Editing a nanobody against a cyclic nucleotide-binding protein

The surface this nanobody covers spans a helix near the target's N-terminus, the face of neighbouring strands, and nearby loops. The target is a cyclic nucleotide-binding protein, or possibly one domain of it, from the Erythrobacter/Porphyrobacter group. All structures and binding effects here are inferred by computation, not observed.

Target sequence: MPLDEHDRAALSSLETGPVCARDARTDIAREGENPTVIRLLISGWACRYKDLPDGRRQIVGFFLPGDFCDLNIYILSELDHSIGALTAVRFYEIQPHQFHEVIDERPHLLRALLWHEMVSAGIQREWLLSIGQRSPLERLAHLFVELYYRLKAVGLATGLGFDLPITQNHLAEANGLSLVHLNRTLQEMRREELIELSDRQLRIVDLDRLKRVAMFNNNYLHFNR

Starting nanobody: EVQLVESGGGLVEAGGSLRLSCVASGLTVGNHNMAWFRQVPGQEREFVSHIIAAGDATYYADSVKGRFTISRDNAKNAMYLQMNELKPDDTAVYYCAAKSILIYPLDEPENFPFWGQGTQVTVSS

Numbering runs sequentially along each chain, without an antibody numbering scheme. The target offers nonpolar side chains, including Leu11, Leu40, Ile42 and Phe68, alongside charged Arg8, Glu15 and Arg90. All edits are in the binder's loops, CDR1 to CDR3, and each design is built on and compared with the best design so far, initially the starting nanobody.

Q: Is A53S/I101R a gain-of-affinity edit? Binder Ala53 in CDR2 grazes target Ile42, Ser43 and Arg90. Binder Ile101 in CDR3 rests on target Leu40, Ile42 and Tyr92, and its backbone hydrogen-bonds to Glu15.

A: No, predicted affinity falls sharply, and no reliable bound arrangement emerges. A charged arginine plausibly suits this nonpolar patch poorly, but the two edits cannot be separated here.

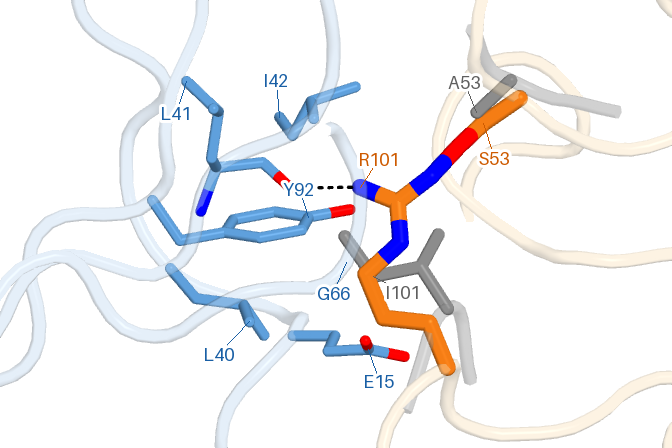
A53S/I101R near target Glu15, Leu40, Ile42 and Tyr92, with old side chains gray, new ones orange and target residues blue. Each close-up shows one of several predicted models, with close polar atoms joined by dashes; a bond that most other predictions lack is treated as absent in the text.

Q: Should H32D be considered a gain-of-binding variant? Binder His32 in CDR1 only brushes target Glu15 and Tyr92.

A: No, it is predicted to lose much of its binding, and its placement becomes uncertain. Aspartate brings a negative charge near target Glu15, so repulsion is a likely cause.

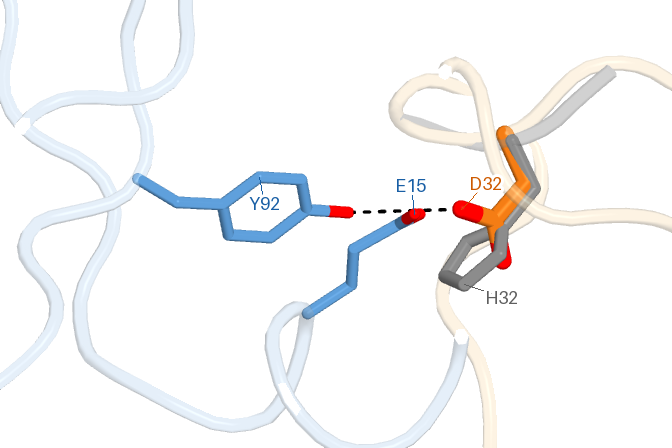
H32D beside target Glu15 and Tyr92.

Q: Does G30Q/I103L improve or worsen binding? Binder Gly30 in CDR1 makes a backbone hydrogen bond to target Arg90, and binder Ile103 in CDR3 lies against target Arg8 and Leu11.

A: It improves predicted binding and becomes the best design so far. Gln30 packs against target Arg90 in place of the hydrogen bond, and Leu103 keeps the same partners. Binder Pro113 and Phe114 gain contact with target Arg8 and Ala9 respectively, while binder Ser100 leaves target Ser12. Better seating along the helix may help, though neither edit can be credited alone.

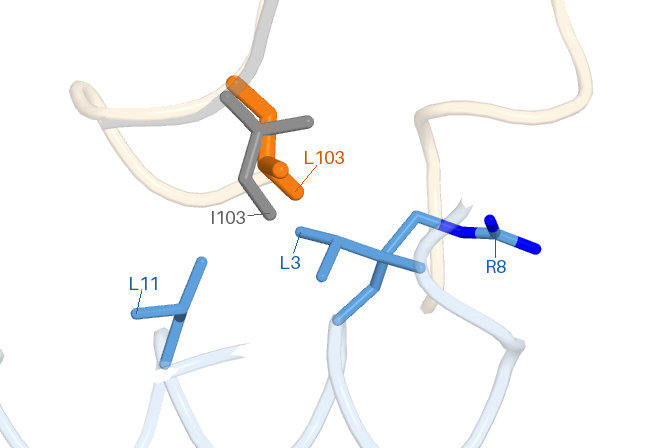
I103L with target Leu3, Arg8 and Leu11.

Q: Is A53S on its own a worry for binding? Binder Ala53 still sits at the edge of contact with target Ile42, Ser43 and Arg90.

A: Yes, binding is predicted to worsen. Serine touches the same residues just as lightly, while binder Leu103 and Pro113 lose contacts on the target helix. Its hydroxyl may give up water without finding a partner. The complex stays recognizable, hinting that I101R added to the earlier, larger loss.

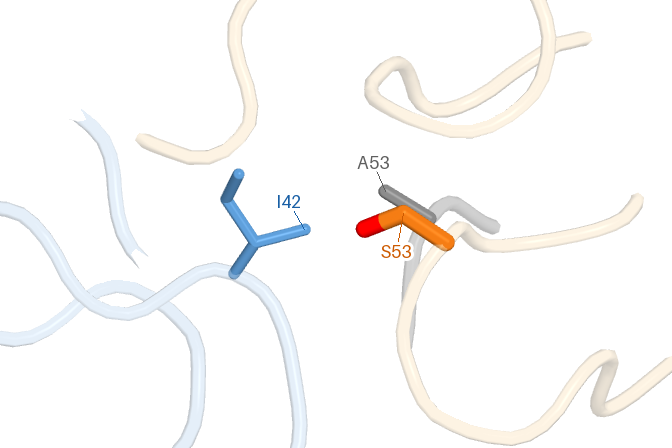
A53S next to target Ile42.

Q: Does I101M/L103F reduce how well the binder holds on? Binder Ile101 covers target Leu40, Ile42 and Tyr92, and binder Leu103 meets target Arg8 and Leu11.

A: Yes, the predicted hold is greatly reduced, with no dependable model of the complex. Both replacements are hydrophobic, so shape may be the problem: methionine is longer and more flexible, and phenylalanine is bulkier. Either or both could be responsible.

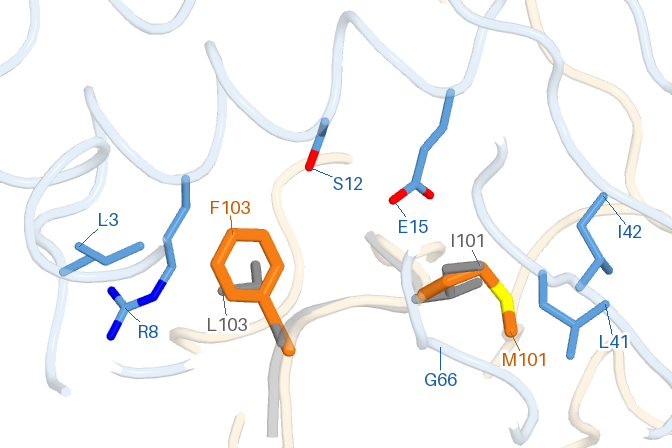
I101M/L103F among target Arg8, Ser12, Glu15 and Ile42.

Q: Does Q30D/P113D reduce affinity for the target? Binder Gln30 leans on target Arg90, and binder Pro113 in CDR3 on target Arg8 and Ala9.

A: Yes, computed affinity drops steeply, and the binder finds no convincing position. Putting acids near arginines does not guarantee salt bridges. Short aspartates may shed packing and be costly to bury, though the share of each edit is unknown.

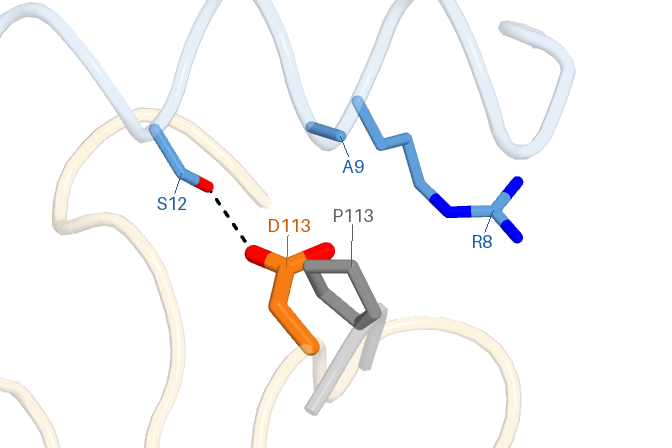
P113D by target Arg8, Ala9 and Ser12.

Q: Is A53G a gain-of-affinity substitution? The edit removes the methyl group of binder Ala53, which skims target Ile42, Ser43 and Arg90.

A: No, it causes a large predicted loss. Glycine no longer reaches target Ser43, and binder Asn31 and Ile101 both stop packing against target Tyr92. The methyl may fill a small space or steady CDR2, helping its neighbours sit properly.

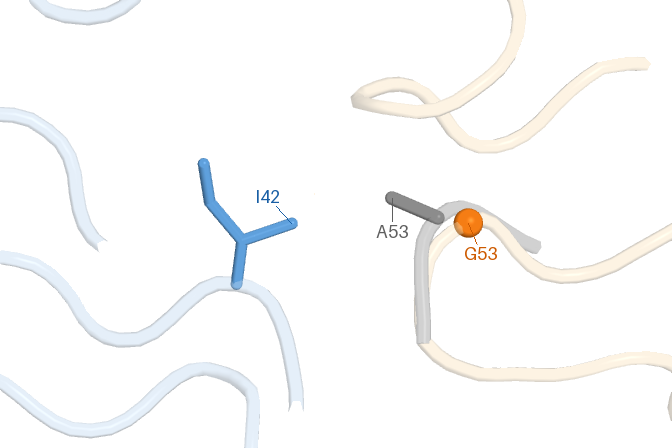
A53G alongside target Ile42.

Q: Should I101L count as a gain-of-binding variant? Binder Ile101 combines a backbone hydrogen bond to target Glu15 with packing on Leu40, Ile42 and Tyr92.

A: No, it loses predicted binding. Leucine keeps those interactions and also packs against target Glu15, but binder Ile52 loses target Leu156 and binder Phe114 loses target Ala9. The contacts give no clear explanation; isoleucine's branching next to the backbone may fit the patch or support the loop better.

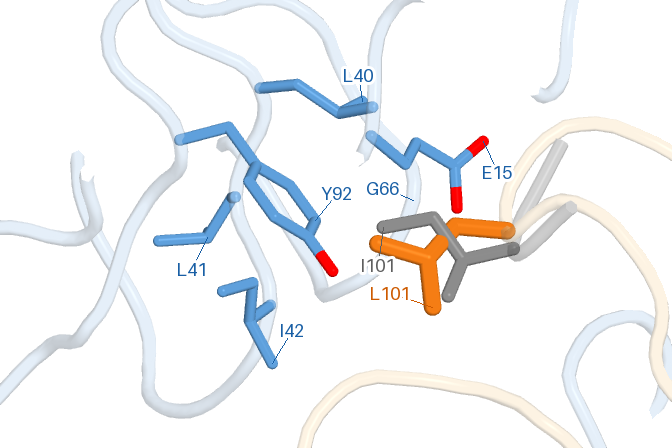
I101L against target Glu15, Leu40, Ile42 and Tyr92.

Q: Does S100Y improve or worsen binding? Binder Ser100 in CDR3 touches target Leu11 and hydrogen-bonds to target Glu15.

A: It worsens predicted binding severely, leaving no trustworthy bound structure. Tyrosine also has a hydroxyl, but at the far end of a large ring, which probably crowds the helix and cannot reproduce serine's short-range bond.

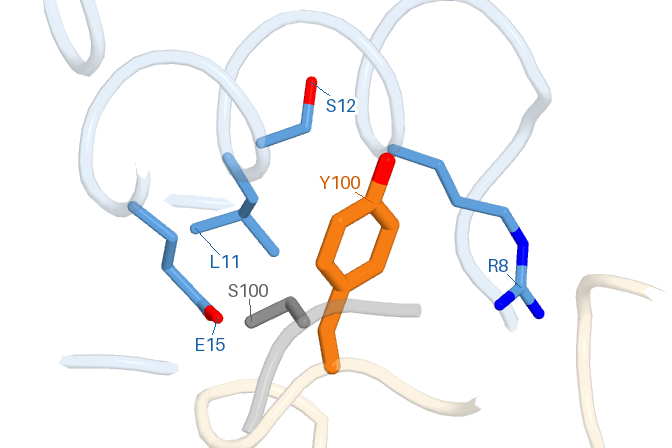
S100Y with target Arg8, Leu11, Ser12 and Glu15.

Q: Is P113Q cause for concern? Binder Pro113 rests against target Arg8 and Ala9.

A: No, it seems to leave predicted binding about the same, and proline stays. Gln113 packs against target Arg8 and Ser12 and hydrogen-bonds to Ser12, while binder Phe114 loses target Ala9 and Ser12. Gains and losses may cancel. Proline itself appears dispensable here.

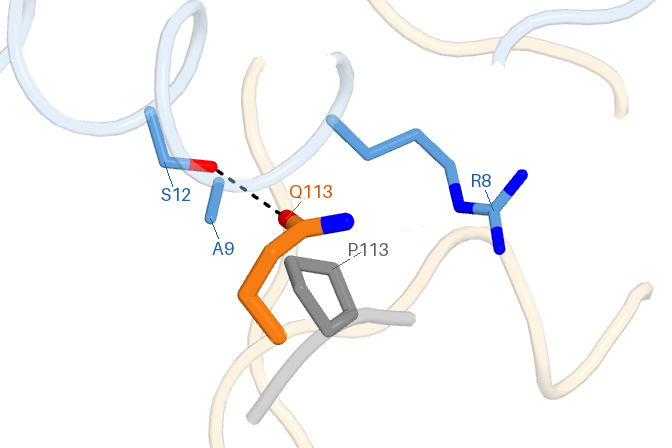
P113Q near target Arg8, Ala9 and Ser12.

Q: Does A53N weaken the binder's hold? Binder Ala53 makes only glancing contact with target Ile42, Ser43 and Arg90.

A: Yes, the modelled hold is much weaker. Asparagine packs against target Ile42 and hydrogen-bonds to its backbone, so the new contacts do not explain the loss. Fitting a larger polar group into this spot may cost more than the bond returns.

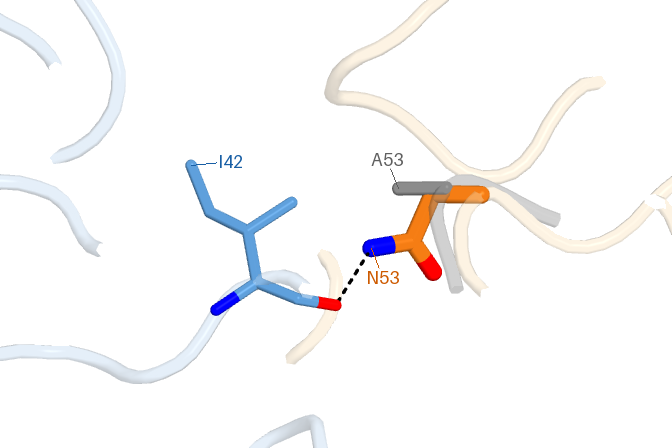
A53N beside target Ile42.

Q: Does N31I reduce affinity? Binder Asn31 in CDR1 lies on target Ile42 and Tyr92, hydrogen-bonds to Arg90, and makes a backbone hydrogen bond with Tyr92.

A: Yes, predicted affinity decreases greatly, and the complex cannot be modelled with confidence. Isoleucine has no side-chain amide for hydrogen bonding, and its branching may disturb the backbone bond too.

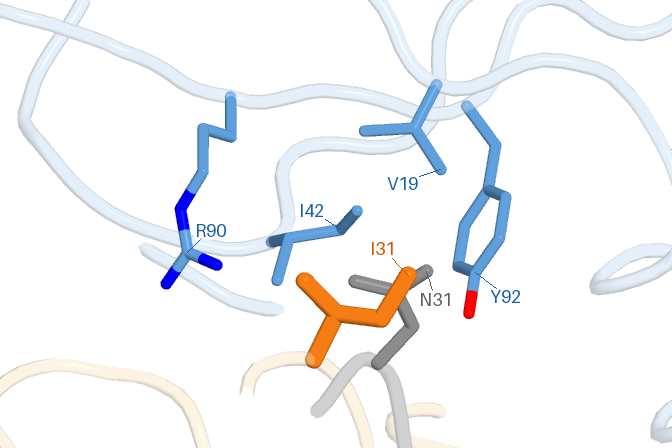
N31I among target Val19, Ile42, Arg90 and Tyr92.

Q: Is Y59D a gain-of-affinity substitution? Binder Tyr59 in CDR2 touches target Gly155 and hydrogen-bonds to its backbone.

A: Yes, predicted affinity improves, and Y59D joins G30Q/I103L in the best design so far. Asp59 makes no lasting contact with the target, so contacts do not account for the gain. Perhaps the tyrosine ring was awkwardly placed against this loop.

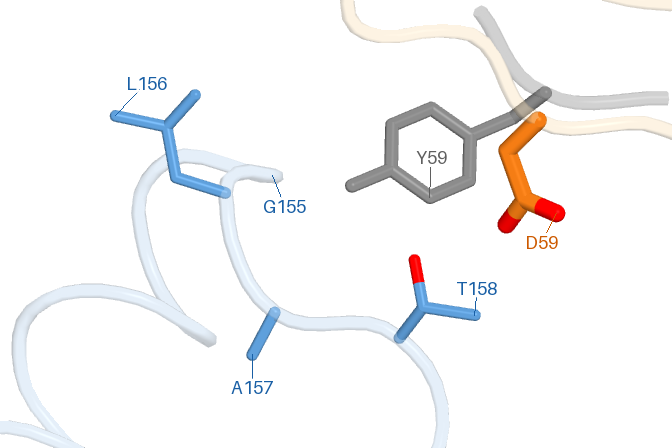
Y59D near target Gly155, Leu156, Ala157 and Thr158.

Q: Should I52T be considered a gain-of-binding variant? Binder Ile52 in CDR2 sits against target Gly155 and Leu156.

A: No, it is predicted to lose binding. Threonine only grazes target Val154, Gly155 and Leu156, and binder Tyr104 loses contact with target Ala153. The smaller, more polar side chain probably covers this nonpolar stretch less well.

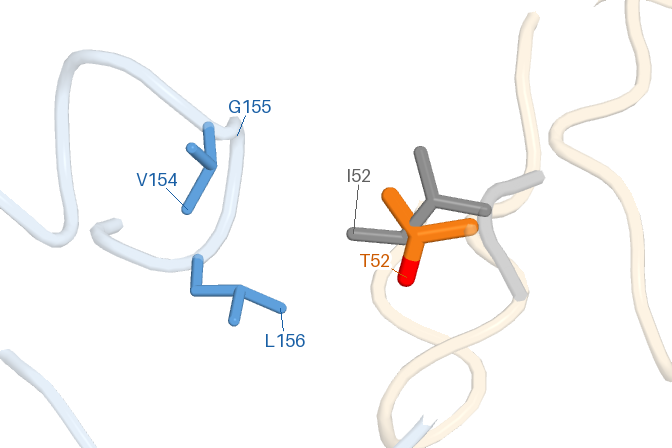
I52T facing target Val154, Gly155 and Leu156.

Q: Does K99G improve or worsen binding? Binder Lys99, at the start of CDR3, makes only faint contact with target Ser12.

A: It improves computed binding, and K99G is carried into the best design so far. Glycine scarcely reaches target Glu15. Binder Ala54 and Glu110 gain packing on target Ser43 and Arg8 respectively, while binder Leu103, Tyr104 and Pro113 lose target Leu11, Ala153 and Ala9. This mixed exchange suggests an indirect effect, perhaps from letting CDR3 settle differently.

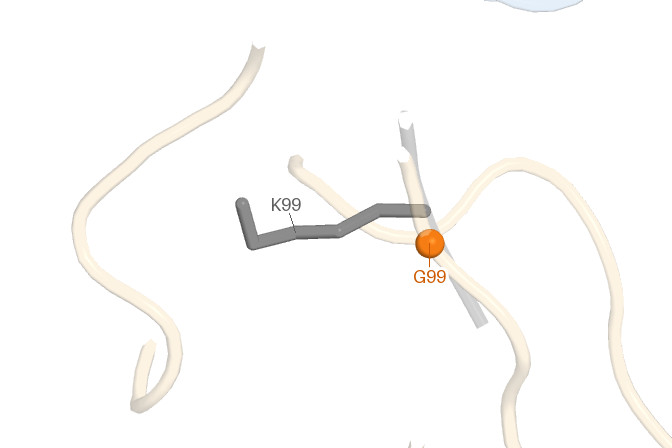
K99G, with no target residue close enough to be drawn.

Q: Is E110F a worry for binding? Binder Glu110 in CDR3 packs against target Arg8 and makes a backbone hydrogen bond to it.

A: No, predicted binding is essentially unchanged, and glutamate stays. Phenylalanine preserves both interactions, suggesting that the backbone matters more here than the negative charge.

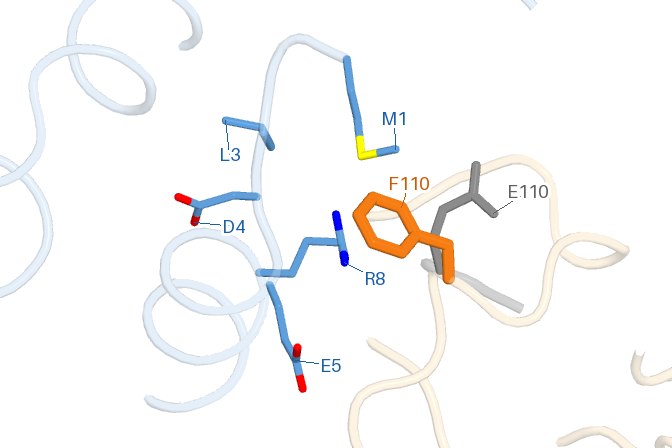
E110F with target Leu3, Asp4, Glu5 and Arg8.

Q: Does A53Y loosen the binder's hold? Binder Ala53 remains in light contact with target Ile42, Ser43 and Arg90.

A: Yes, the predicted hold is far weaker. Tyrosine packs against target Ile42 and hydrogen-bonds to the backbones of Ile42 and Gly66, but binder Gln30, Asn31 and Ala54 lose packing on target Arg90, Tyr92 and Ser43 respectively. The ring likely displaces its neighbours. With glycine, serine and asparagine also unfavorable, the position seems to need something small and nonpolar, yet less flexible than glycine.

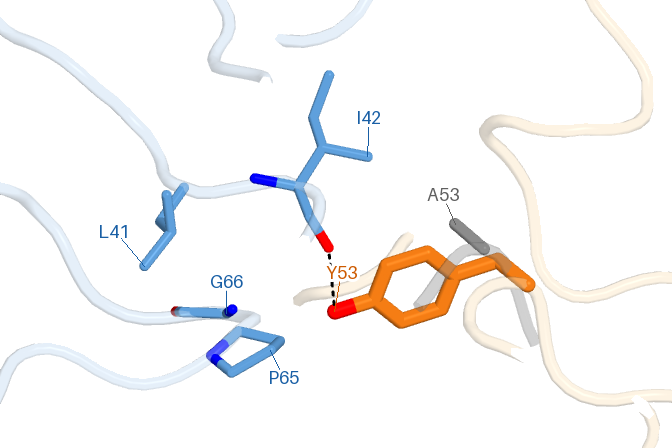
A53Y by target Leu41, Ile42, Pro65 and Gly66.

The best design overall carries G30Q/Y59D/K99G/I103L. It is predicted to bind far better than the starting nanobody, with a confidently modelled interface.

Final nanobody: EVQLVESGGGLVEAGGSLRLSCVASGLTVQNHNMAWFRQVPGQEREFVSHIIAAGDATDYADSVKGRFTISRDNAKNAMYLQMNELKPDDTAVYYCAAGSILLYPLDEPENFPFWGQGTQVTVSS

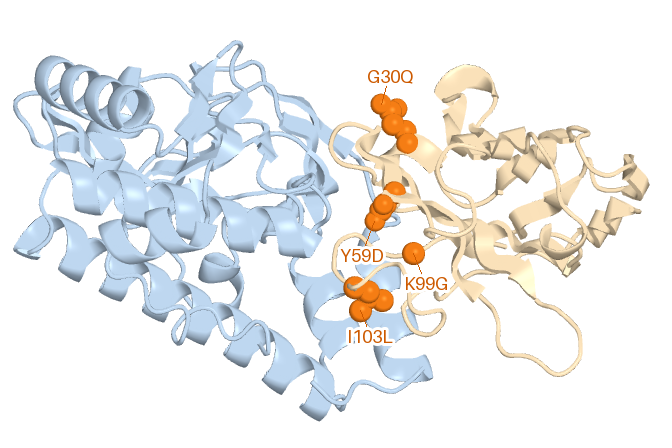
The whole final complex, with the target pale blue, the binder pale orange and side chains that differ from the start as orange spheres.

For this target, the predictions favor a closely fitted hydrophobic core: binder Ile101 on target Leu40, Ile42 and Tyr92, with the untested Leu102 on target Leu11, Leu40 and Phe68. Around it they favor small, polar Ser100 bonding to target Glu15, the amide of Asn31 by target Arg90 and Tyr92, nonpolar Ile52 on target Leu156, and alanine at binder position 53. Binder Gln30 and Leu103, against target Arg90 and Arg8, are supported as a pair. Aspartate at binder position 59 and glycine at 99 are favored despite little direct contact, while 110 and 113 each tolerate the substitution tried alone.

The predictions argue against an acid at binder position 32, a bulky ring at 100, and replacing Asn31, Ala53 or Ile101. They also caution against pursuing hydrogen bonds for their own sake, since new ones at position 53 accompany large predicted losses and giving one up at 59 accompanies a predicted gain.